The antibody Fv in this study was modelled over a surface of the Mycoplasma genitalium co-chaperonin GroES made up of several β-strands, their neighbouring loops and both ends of the chain. All structures and changes in binding were computed predictions, with nothing measured at the bench.

Target sequence: MNITPIHDNVLVSLVESNKEEVSKKGIITSLASNDKSDANANKGIVIALGAGPAYGKTEKPKYAFGVGDIIYFKEYSGISFENEGNKYKIIGFEDVLAFEKPESGKQRKR

Starting Fv: VH: EVQLVESGGGLVKPGGSLRLSCAASGFTFSSYWMHWVRQTPEKRLEWVATINTKGDKTYFPDSVKGRFTISRDNAKNSLYLQMNSLRAEDTAVYYCARDLVFGDIPFFQPMGVWGQGTTVTVSS VL: DIVMTQTPLSLSVTPGQPASISCKSSQRLTNPYGVNLLNWYLQKPGQSPQLLIYYVSNRLSGVPDRFSGSGSGTDFTLKISRVEAEDVGVYYCMQTVQTPLTFGGGTKVEIK

Structure prediction before any mutation:
Amino acid sequence: MNITPIHDNVLVSLVESNKEEVSKKGIITSLASNDKSDANANKGIVIALGAGPAYGKTEKPKYAFGVGDIIYFKEYSGISFENEGNKYKIIGFEDVLAFEKPESGKQRKR
Amino acid sequence: EVQLVESGGGLVKPGGSLRLSCAASGFTFSSYWMHWVRQTPEKRLEWVATINTKGDKTYFPDSVKGRFTISRDNAKNSLYLQMNSLRAEDTAVYYCARDLVFGDIPFFQPMGVWGQGTTVTVSS
Amino acid sequence: DIVMTQTPLSLSVTPGQPASISCKSSQRLTNPYGVNLLNWYLQKPGQSPQLLIYYVSNRLSGVPDRFSGSGSGTDFTLKISRVEAEDVGVYYCMQTVQTPLTFGGGTKVEIK
């Protein structure tokens, strides 16, 4: 796949979720309601960022997040598609509500 | 706390076999790609193997392809490296490593979390 | 295979002074999405490697802002604006643009 977002759009890889979830305790299913969005449907990993604004002479937006970061975005935003069994979205920068940096592991004495 | 603990290292003669294990805790193991990386006595870092979340895709450098097998047991939060036909140049500290971020993304991630390593010595 | 060449091989730095490490690749590290898949690791004495910077310039959470990465294509640099005692160790660059995944030979940073 070779899709490049334009303007301030963001290419996002969605986490595939099962209809049945197992909590850290291993006892709870989250399939109780069909009228709710999947908890991971509005969360994904940034694959690519747009090169910058298409109109005017403004500078490229300062993204607080980058490629490889986890973002949370507005429900029903952007367009969705699949490629080779993986799910993606293209969303606008303004649809991103929050981000988090990947978790670091603690270093171990060798 | 995210932890990776390797075990199974030891001394083995050339041509021998050894199986390494990695016990994972503190994260959803089944959601991450996993790797083995080794550090030679000369302190060079060499990638050894990668396995995707489901375990149905595996990747190896030519130096170990056909001799090493990577596998995972998501129910046991465990990663394995089976090493066959070992050679002196396989002598290294072997690290279990996890991808930086969860999920199957369309390019390789760096190793974000590393274990403490287990030592493999291949010597006559 | 993509060869990753680091310079210098070692670096002795007075505390509080800057340090700069170069990593050059034998091929472009830019993927089809326009991302440069170049990462930096630090291995402190007696420890496993730890990721510092992913995709050229993104600091992992908890990495001090005195570390900065830059570059594109085949030429990349890690800078430490003021070296501190806890920065001692061996720094490795690493590419993930294609298999085999490859590391640089390392740059040892010491305090003098």

HC and LC mark the binder's heavy and light chains, and numbering is sequential along each chain. Each mutant was built on the current lead and compared with it. At first this was the starting Fv, which had no reliable placement on the target.

The first mutant carried HC V113T in CDR-H3, where the valine had no assignable contacts. It ranked worse and was dropped. The hydroxyl made the side chain more polar at nearly the same size, but the pose remained uncertain and offered no explanation.

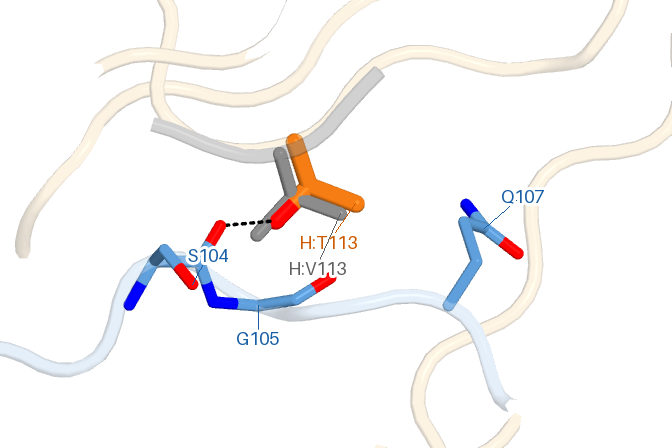
HC V113T near target S104, G105 and Q107, with the old side chain in gray, the new one in orange and target residues in blue. Dashes in these pictures mark polar contacts in a single prediction; the text goes by what most predictions agree on, which may be fewer bonds.

HC K54Y in CDR-H2 was paired with LC L60T in CDR-L2, again with no dependable contacts for the old residues. The mutant ranked about level with the starting Fv. It too lacked a settled placement, and neither substitution was kept.

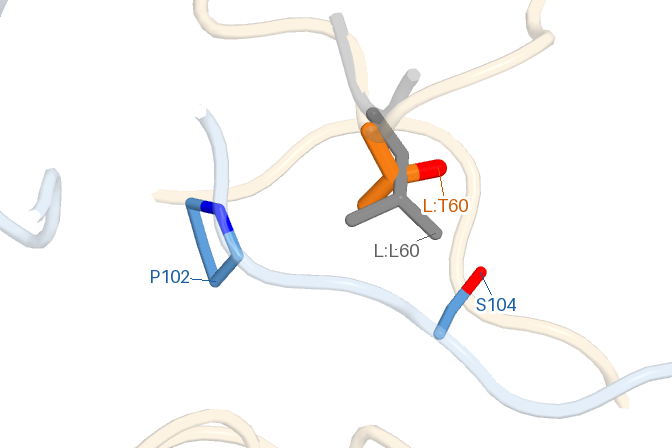
LC L60T with target P102 and S104.

HC V101N put an amide in place of a CDR-H3 valine whose partners were undefined. This mutant scored slightly above the starting Fv and became the current lead. A credible pose emerged, with the asparagine against target I45, I70 and P102 and hydrogen-bonded to the backbone of target G68. That directional bond may have helped locate the loop.

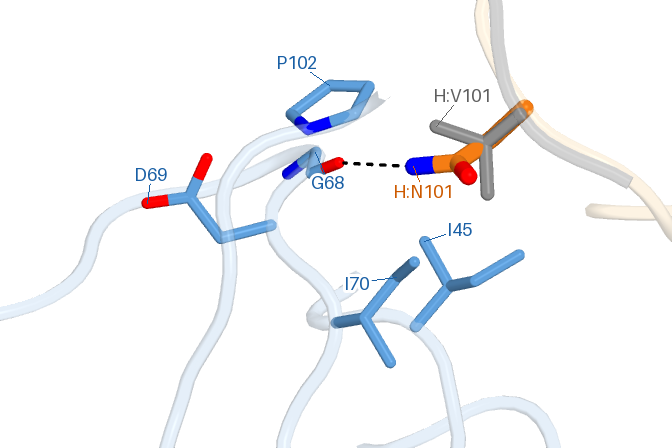
HC V101N among target I45, G68, D69, I70 and P102.

HC N101I then replaced that asparagine, the partner of target G68, with a branched hydrocarbon. The modelled interaction got weaker, so HC N101 stayed. The pose was again unresolved. Neither isoleucine nor valine can form side-chain hydrogen bonds, which suggested that this position needed a polar group despite its nonpolar neighbours.

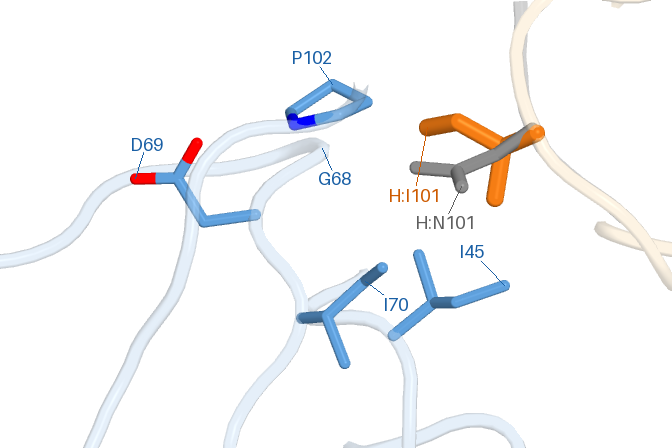
HC N101I among target I45, G68, D69, I70 and P102.

The next mutant combined HC I105G in CDR-H3 with LC P32E in CDR-L1. The isoleucine had rested on target I47, while the proline only grazed target N2 and T4. The ranking hardly moved, and the pair was not adopted. The glycine brushed target S13 and Y88, and the glutamate lay against target N2. Gains elsewhere, including a salt bridge from HC E1 to target R108, may have offset losses such as the hydrogen bond from LC Y54 to target K101.

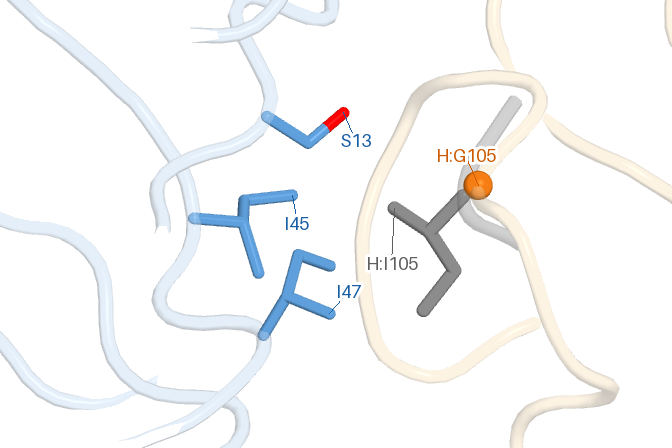
HC I105G with target S13, I45 and I47.

HC L100R changed a CDR-H3 leucine that sat against target P102. It scored below the current lead and was discarded. No trustworthy pose remained; a long, charged side chain was probably a poor replacement for compact hydrophobic contact with a proline ring.

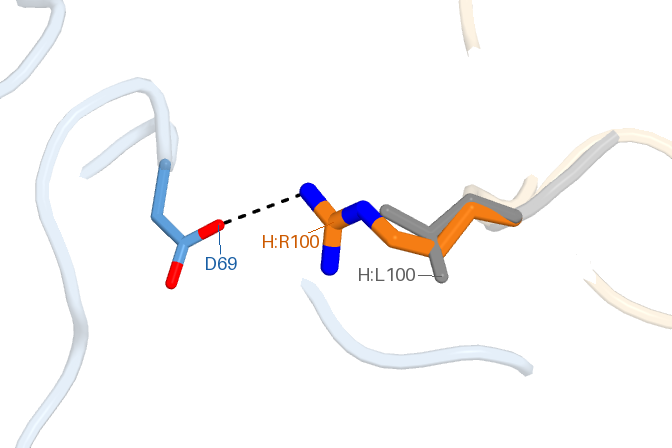
HC L100R near target D69, with the old binder laid onto the new pose.

HC P106F in CDR-H3 came together with LC Y33M in CDR-L1. The proline had contacted target I47 and Y88. The tyrosine had covered target M1, L11, I47 and A48 and hydrogen-bonded to the M1 backbone. The mutant ranked slightly worse and was not kept. Its placement was uncertain, and losing either the proline's rigidity or the tyrosine's broad ring could have been responsible.

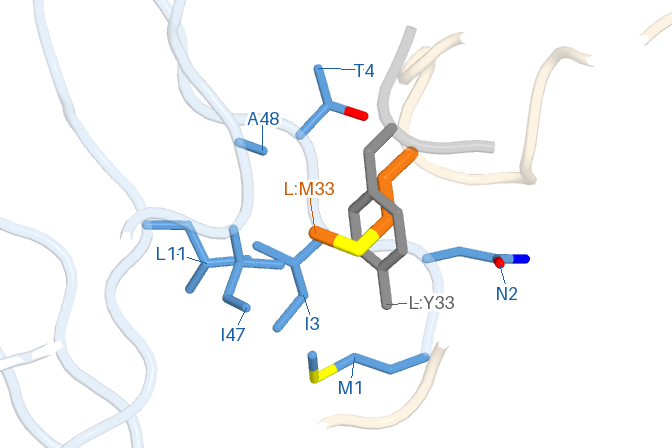
LC Y33M with target M1, N2, I3, T4, L11, I47 and A48.

HC F102Y added a hydroxyl to a CDR-H3 ring lying on target V15, K43, I45 and I70. The modelled interaction got stronger, making this mutant the current lead. The tyrosine kept contact with target V15 and I70 and formed a hydrogen bond to target K43, although HC N101 lost its contact with target I70. A ring with a polar tip plausibly suited a hydrophobic patch bordered by lysine.

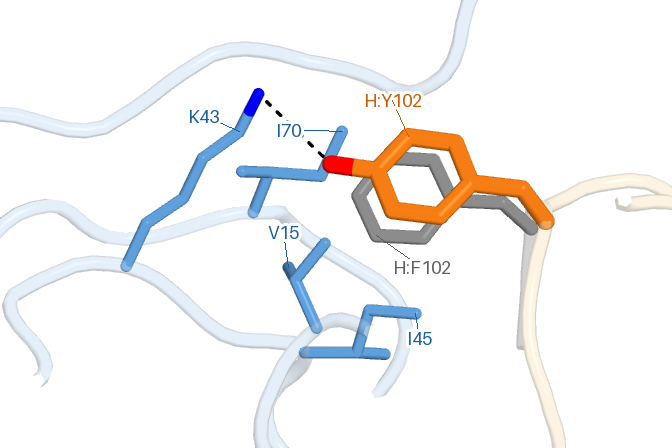
HC F102Y beside target V15, K43, I45 and I70.

In CDR-L2, LC Y55M replaced a tyrosine that spanned target V67 and G68. It ranked worse, and the tyrosine was retained. Methionine reached only target V67, and new contacts elsewhere, including HC S30 with target K19, did not compensate. A flat ring probably covered the backbone at the glycine better than a flexible chain could.

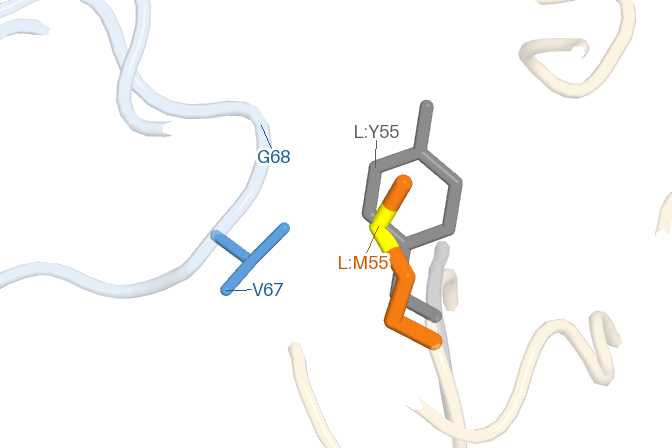
LC Y55M beside target V67 and G68.

LC V35D introduced a charge in CDR-L1, where the valine had leaned on target V67. The mutant probably ranked worse and was set aside. Aspartate still touched target V67, and HC T53 and HC K54 picked up target N18, but HC N101 lost target I45. The cost of holding a carboxylate against a nonpolar side chain may have contributed.

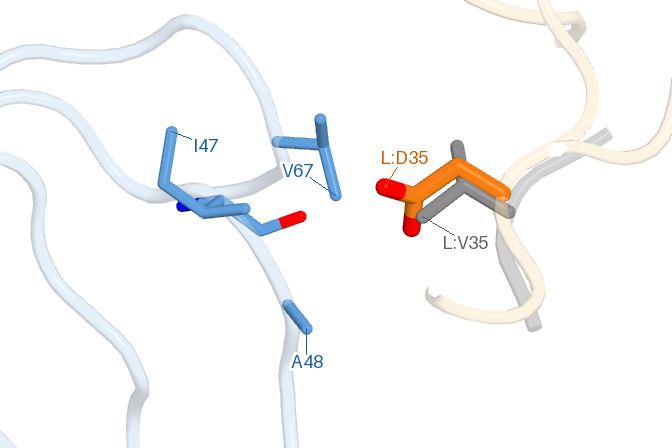
LC V35D with target I47, A48 and V67.

LC Y33S removed the ring that had covered target M1, L11, I47 and A48, while retaining a hydroxyl. This scored below the current lead and was rejected. The Fv could no longer be placed with confidence, presumably because serine was too small and polar to cover that hydrophobic patch.

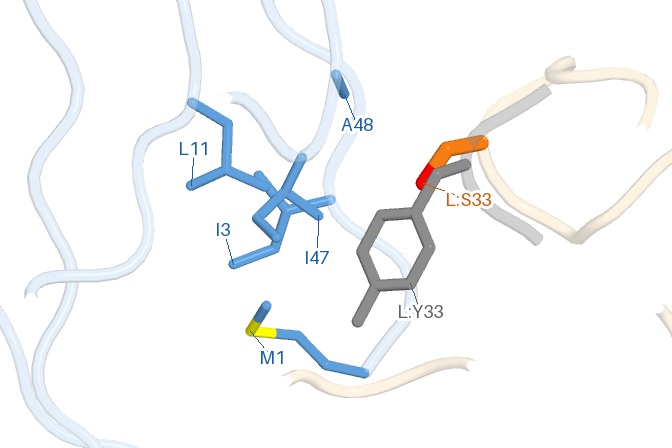
LC Y33S with target M1, I3, L11, I47 and A48.

HC S31D in CDR-H1 was combined with LC Y33F. The serine had no consistent partner, while the tyrosine occupied the patch just described and bonded to the backbone of target M1. The mutant ranked better, and both substitutions entered the current lead. Phenylalanine stayed on target M1, L11 and I47 without the hydrogen bond, and aspartate just reached target N18. Framework residues HC V93, HC Y95 and LC G46 also engaged target R110. The tyrosine hydroxyl thus appeared dispensable, though the gain could not be assigned to either substitution alone.

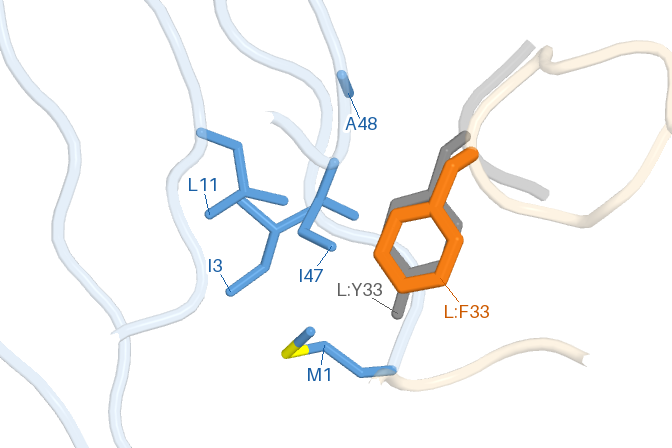
LC Y33F with target M1, I3, L11, I47 and A48.

HC D31Y and HC Y102W enlarged two side chains at once. In the current lead, the aspartate skimmed target N18 and the tyrosine lay on target V15, K43, I45 and I70. The modelled interaction became far weaker, and neither was carried forward. No reliable pose was found. The indole may have been too bulky for its site, but the new HC Y31 could also have been responsible.

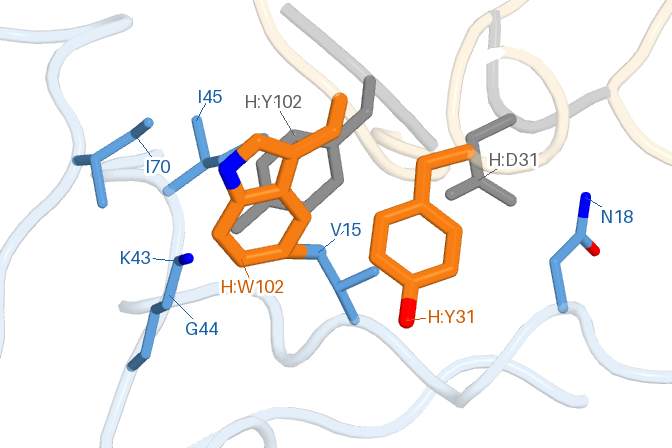
HC Y102W and HC D31Y with target V15, N18, K43, G44, I45 and I70.

LC N58I and LC R59D altered adjacent CDR-L2 residues with only glancing contacts, the asparagine to target G66 and V67 and the arginine to target K101. The pair scored far below the current lead and was dropped. With the pose undefined, no contacts explained the size of the fall. Loss of the amide and reversal of the charge were both possible causes.

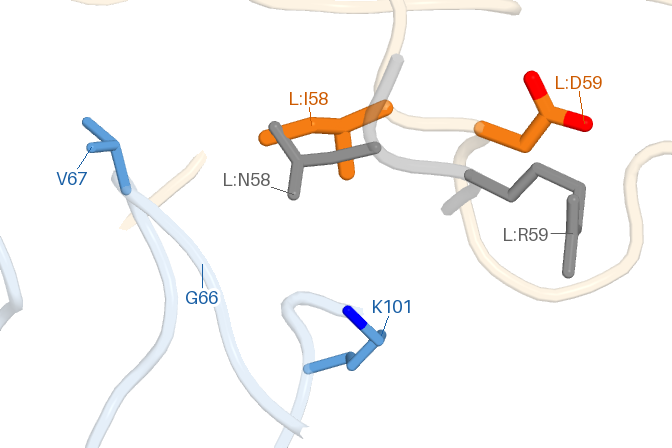
LC N58I and LC R59D with target G66, V67 and K101.

HC P106M was tested with LC S61V in CDR-L2. The proline had sat on target I47 and Y88, and the serine at the fringe of target K101, P102 and S104. This mutant ranked far worse and was discarded. Methionine nevertheless contacted target M1, I47 and Y88, and valine met target K101, so local contacts did not explain the result. Elsewhere, HC V93 and HC Y95 lost target R110, and HC Y102 lost target I45. A less constrained CDR-H3 was one possible cause, though the substitutions were not separated.

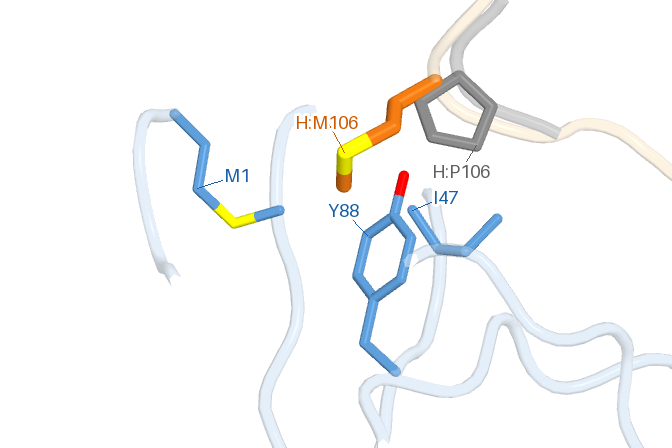
HC P106M with target M1, I47 and Y88.

LC V35T exchanged the valine on target V67 for a polar residue of similar shape. The modelled interaction was essentially unchanged, and the current lead stood. Threonine preserved that contact, probably because it retains a methyl group. Elsewhere, HC T28 gained a hydrogen bond to target E20, while HC V93 and HC Y95 lost target R110.

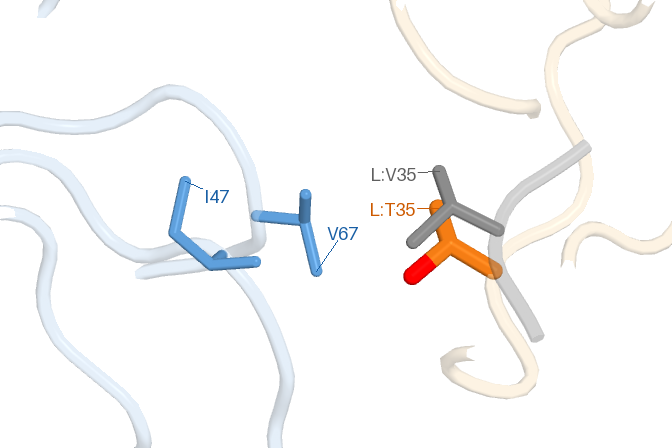
LC V35T beside target I47 and V67.

LC V35T was then paired with LC N58T, replacing the valine on target V67 and the asparagine that grazed target G66 and V67. The mutant scored above the current lead, and both substitutions were kept. LC T58 rested on target G66 and hydrogen-bonded to the backbone of target V67. LC T35 touched target V67 and now bonded to the backbone of target I47. Because LC V35T alone had been neutral, the gain pointed to LC N58T, by itself or in cooperation with it. Short hydroxyl side chains seemed well suited to reaching this exposed backbone.

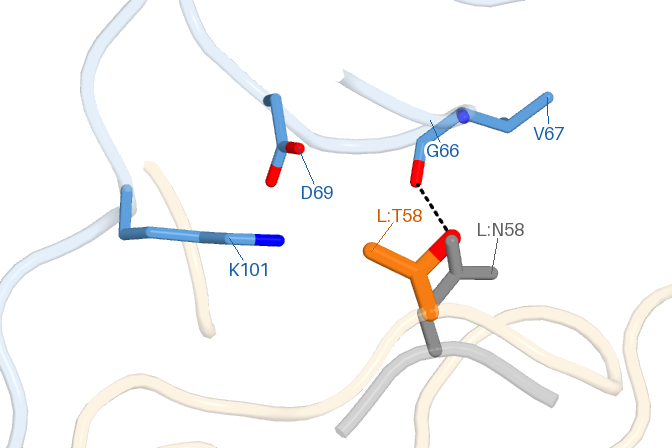
LC N58T with target G66, V67, D69 and K101.

That mutant was the best design overall, carrying HC S31D, V101N and F102Y with LC Y33F, V35T and N58T. It ranked far better than the starting Fv, and its interface was predicted with moderate confidence.

Final Fv: VH: EVQLVESGGGLVKPGGSLRLSCAASGFTFSDYWMHWVRQTPEKRLEWVATINTKGDKTYFPDSVKGRFTISRDNAKNSLYLQMNSLRAEDTAVYYCARDLNYGDIPFFQPMGVWGQGTTVTVSS VL: DIVMTQTPLSLSVTPGQPASISCKSSQRLTNPFGTNLLNWYLQKPGQSPQLLIYYVSTRLSGVPDRFSGSGSGTDFTLKISRVEAEDVGVYYCMQTVQTPLTFGGGTKVEIK

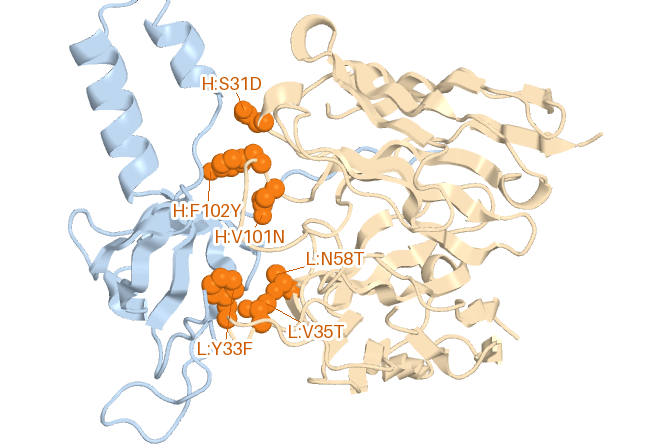
The whole final complex, with the target in pale blue, the binder in pale orange and side chains that differ from the start as orange spheres.

Taken together, the predictions favored a binder that covered this target's hydrophobic patches with rings and met nearby backbone with small, neutral polar groups. The clearest evidence came from single substitutions. HC 101 favored asparagine, bonded to the backbone of target G68, over valine or isoleucine. HC 102 favored tyrosine near target V15, although its hydrogen bond to target K43 did not persist in the final model. Leucine at HC 100 on target P102 and tyrosine at LC 55 over target V67 and G68 each outranked the replacement tried.

With less certainty, since the evidence came largely from paired substitutions, the predictions favored an aromatic ring at LC 33 on target M1, L11 and I47, proline at HC 106 against target I47 and Y88, and threonines together at LC 35 and LC 58. HC D31 ended up hydrogen-bonded to target N18 but was never tested alone. Framework contacts with the target's basic C-terminal tail shifted between mutants and looked like a less dependable guide. The changes to avoid were charge against nonpolar contacts at HC 100 and probably LC 35, loss of the rings at LC 33 and LC 55, and a purely hydrophobic side chain at HC 101. The predictions were least favorable to three pairs: added bulk at HC 31 and HC 102, LC N58I with LC R59D, and HC P106M with LC S61V.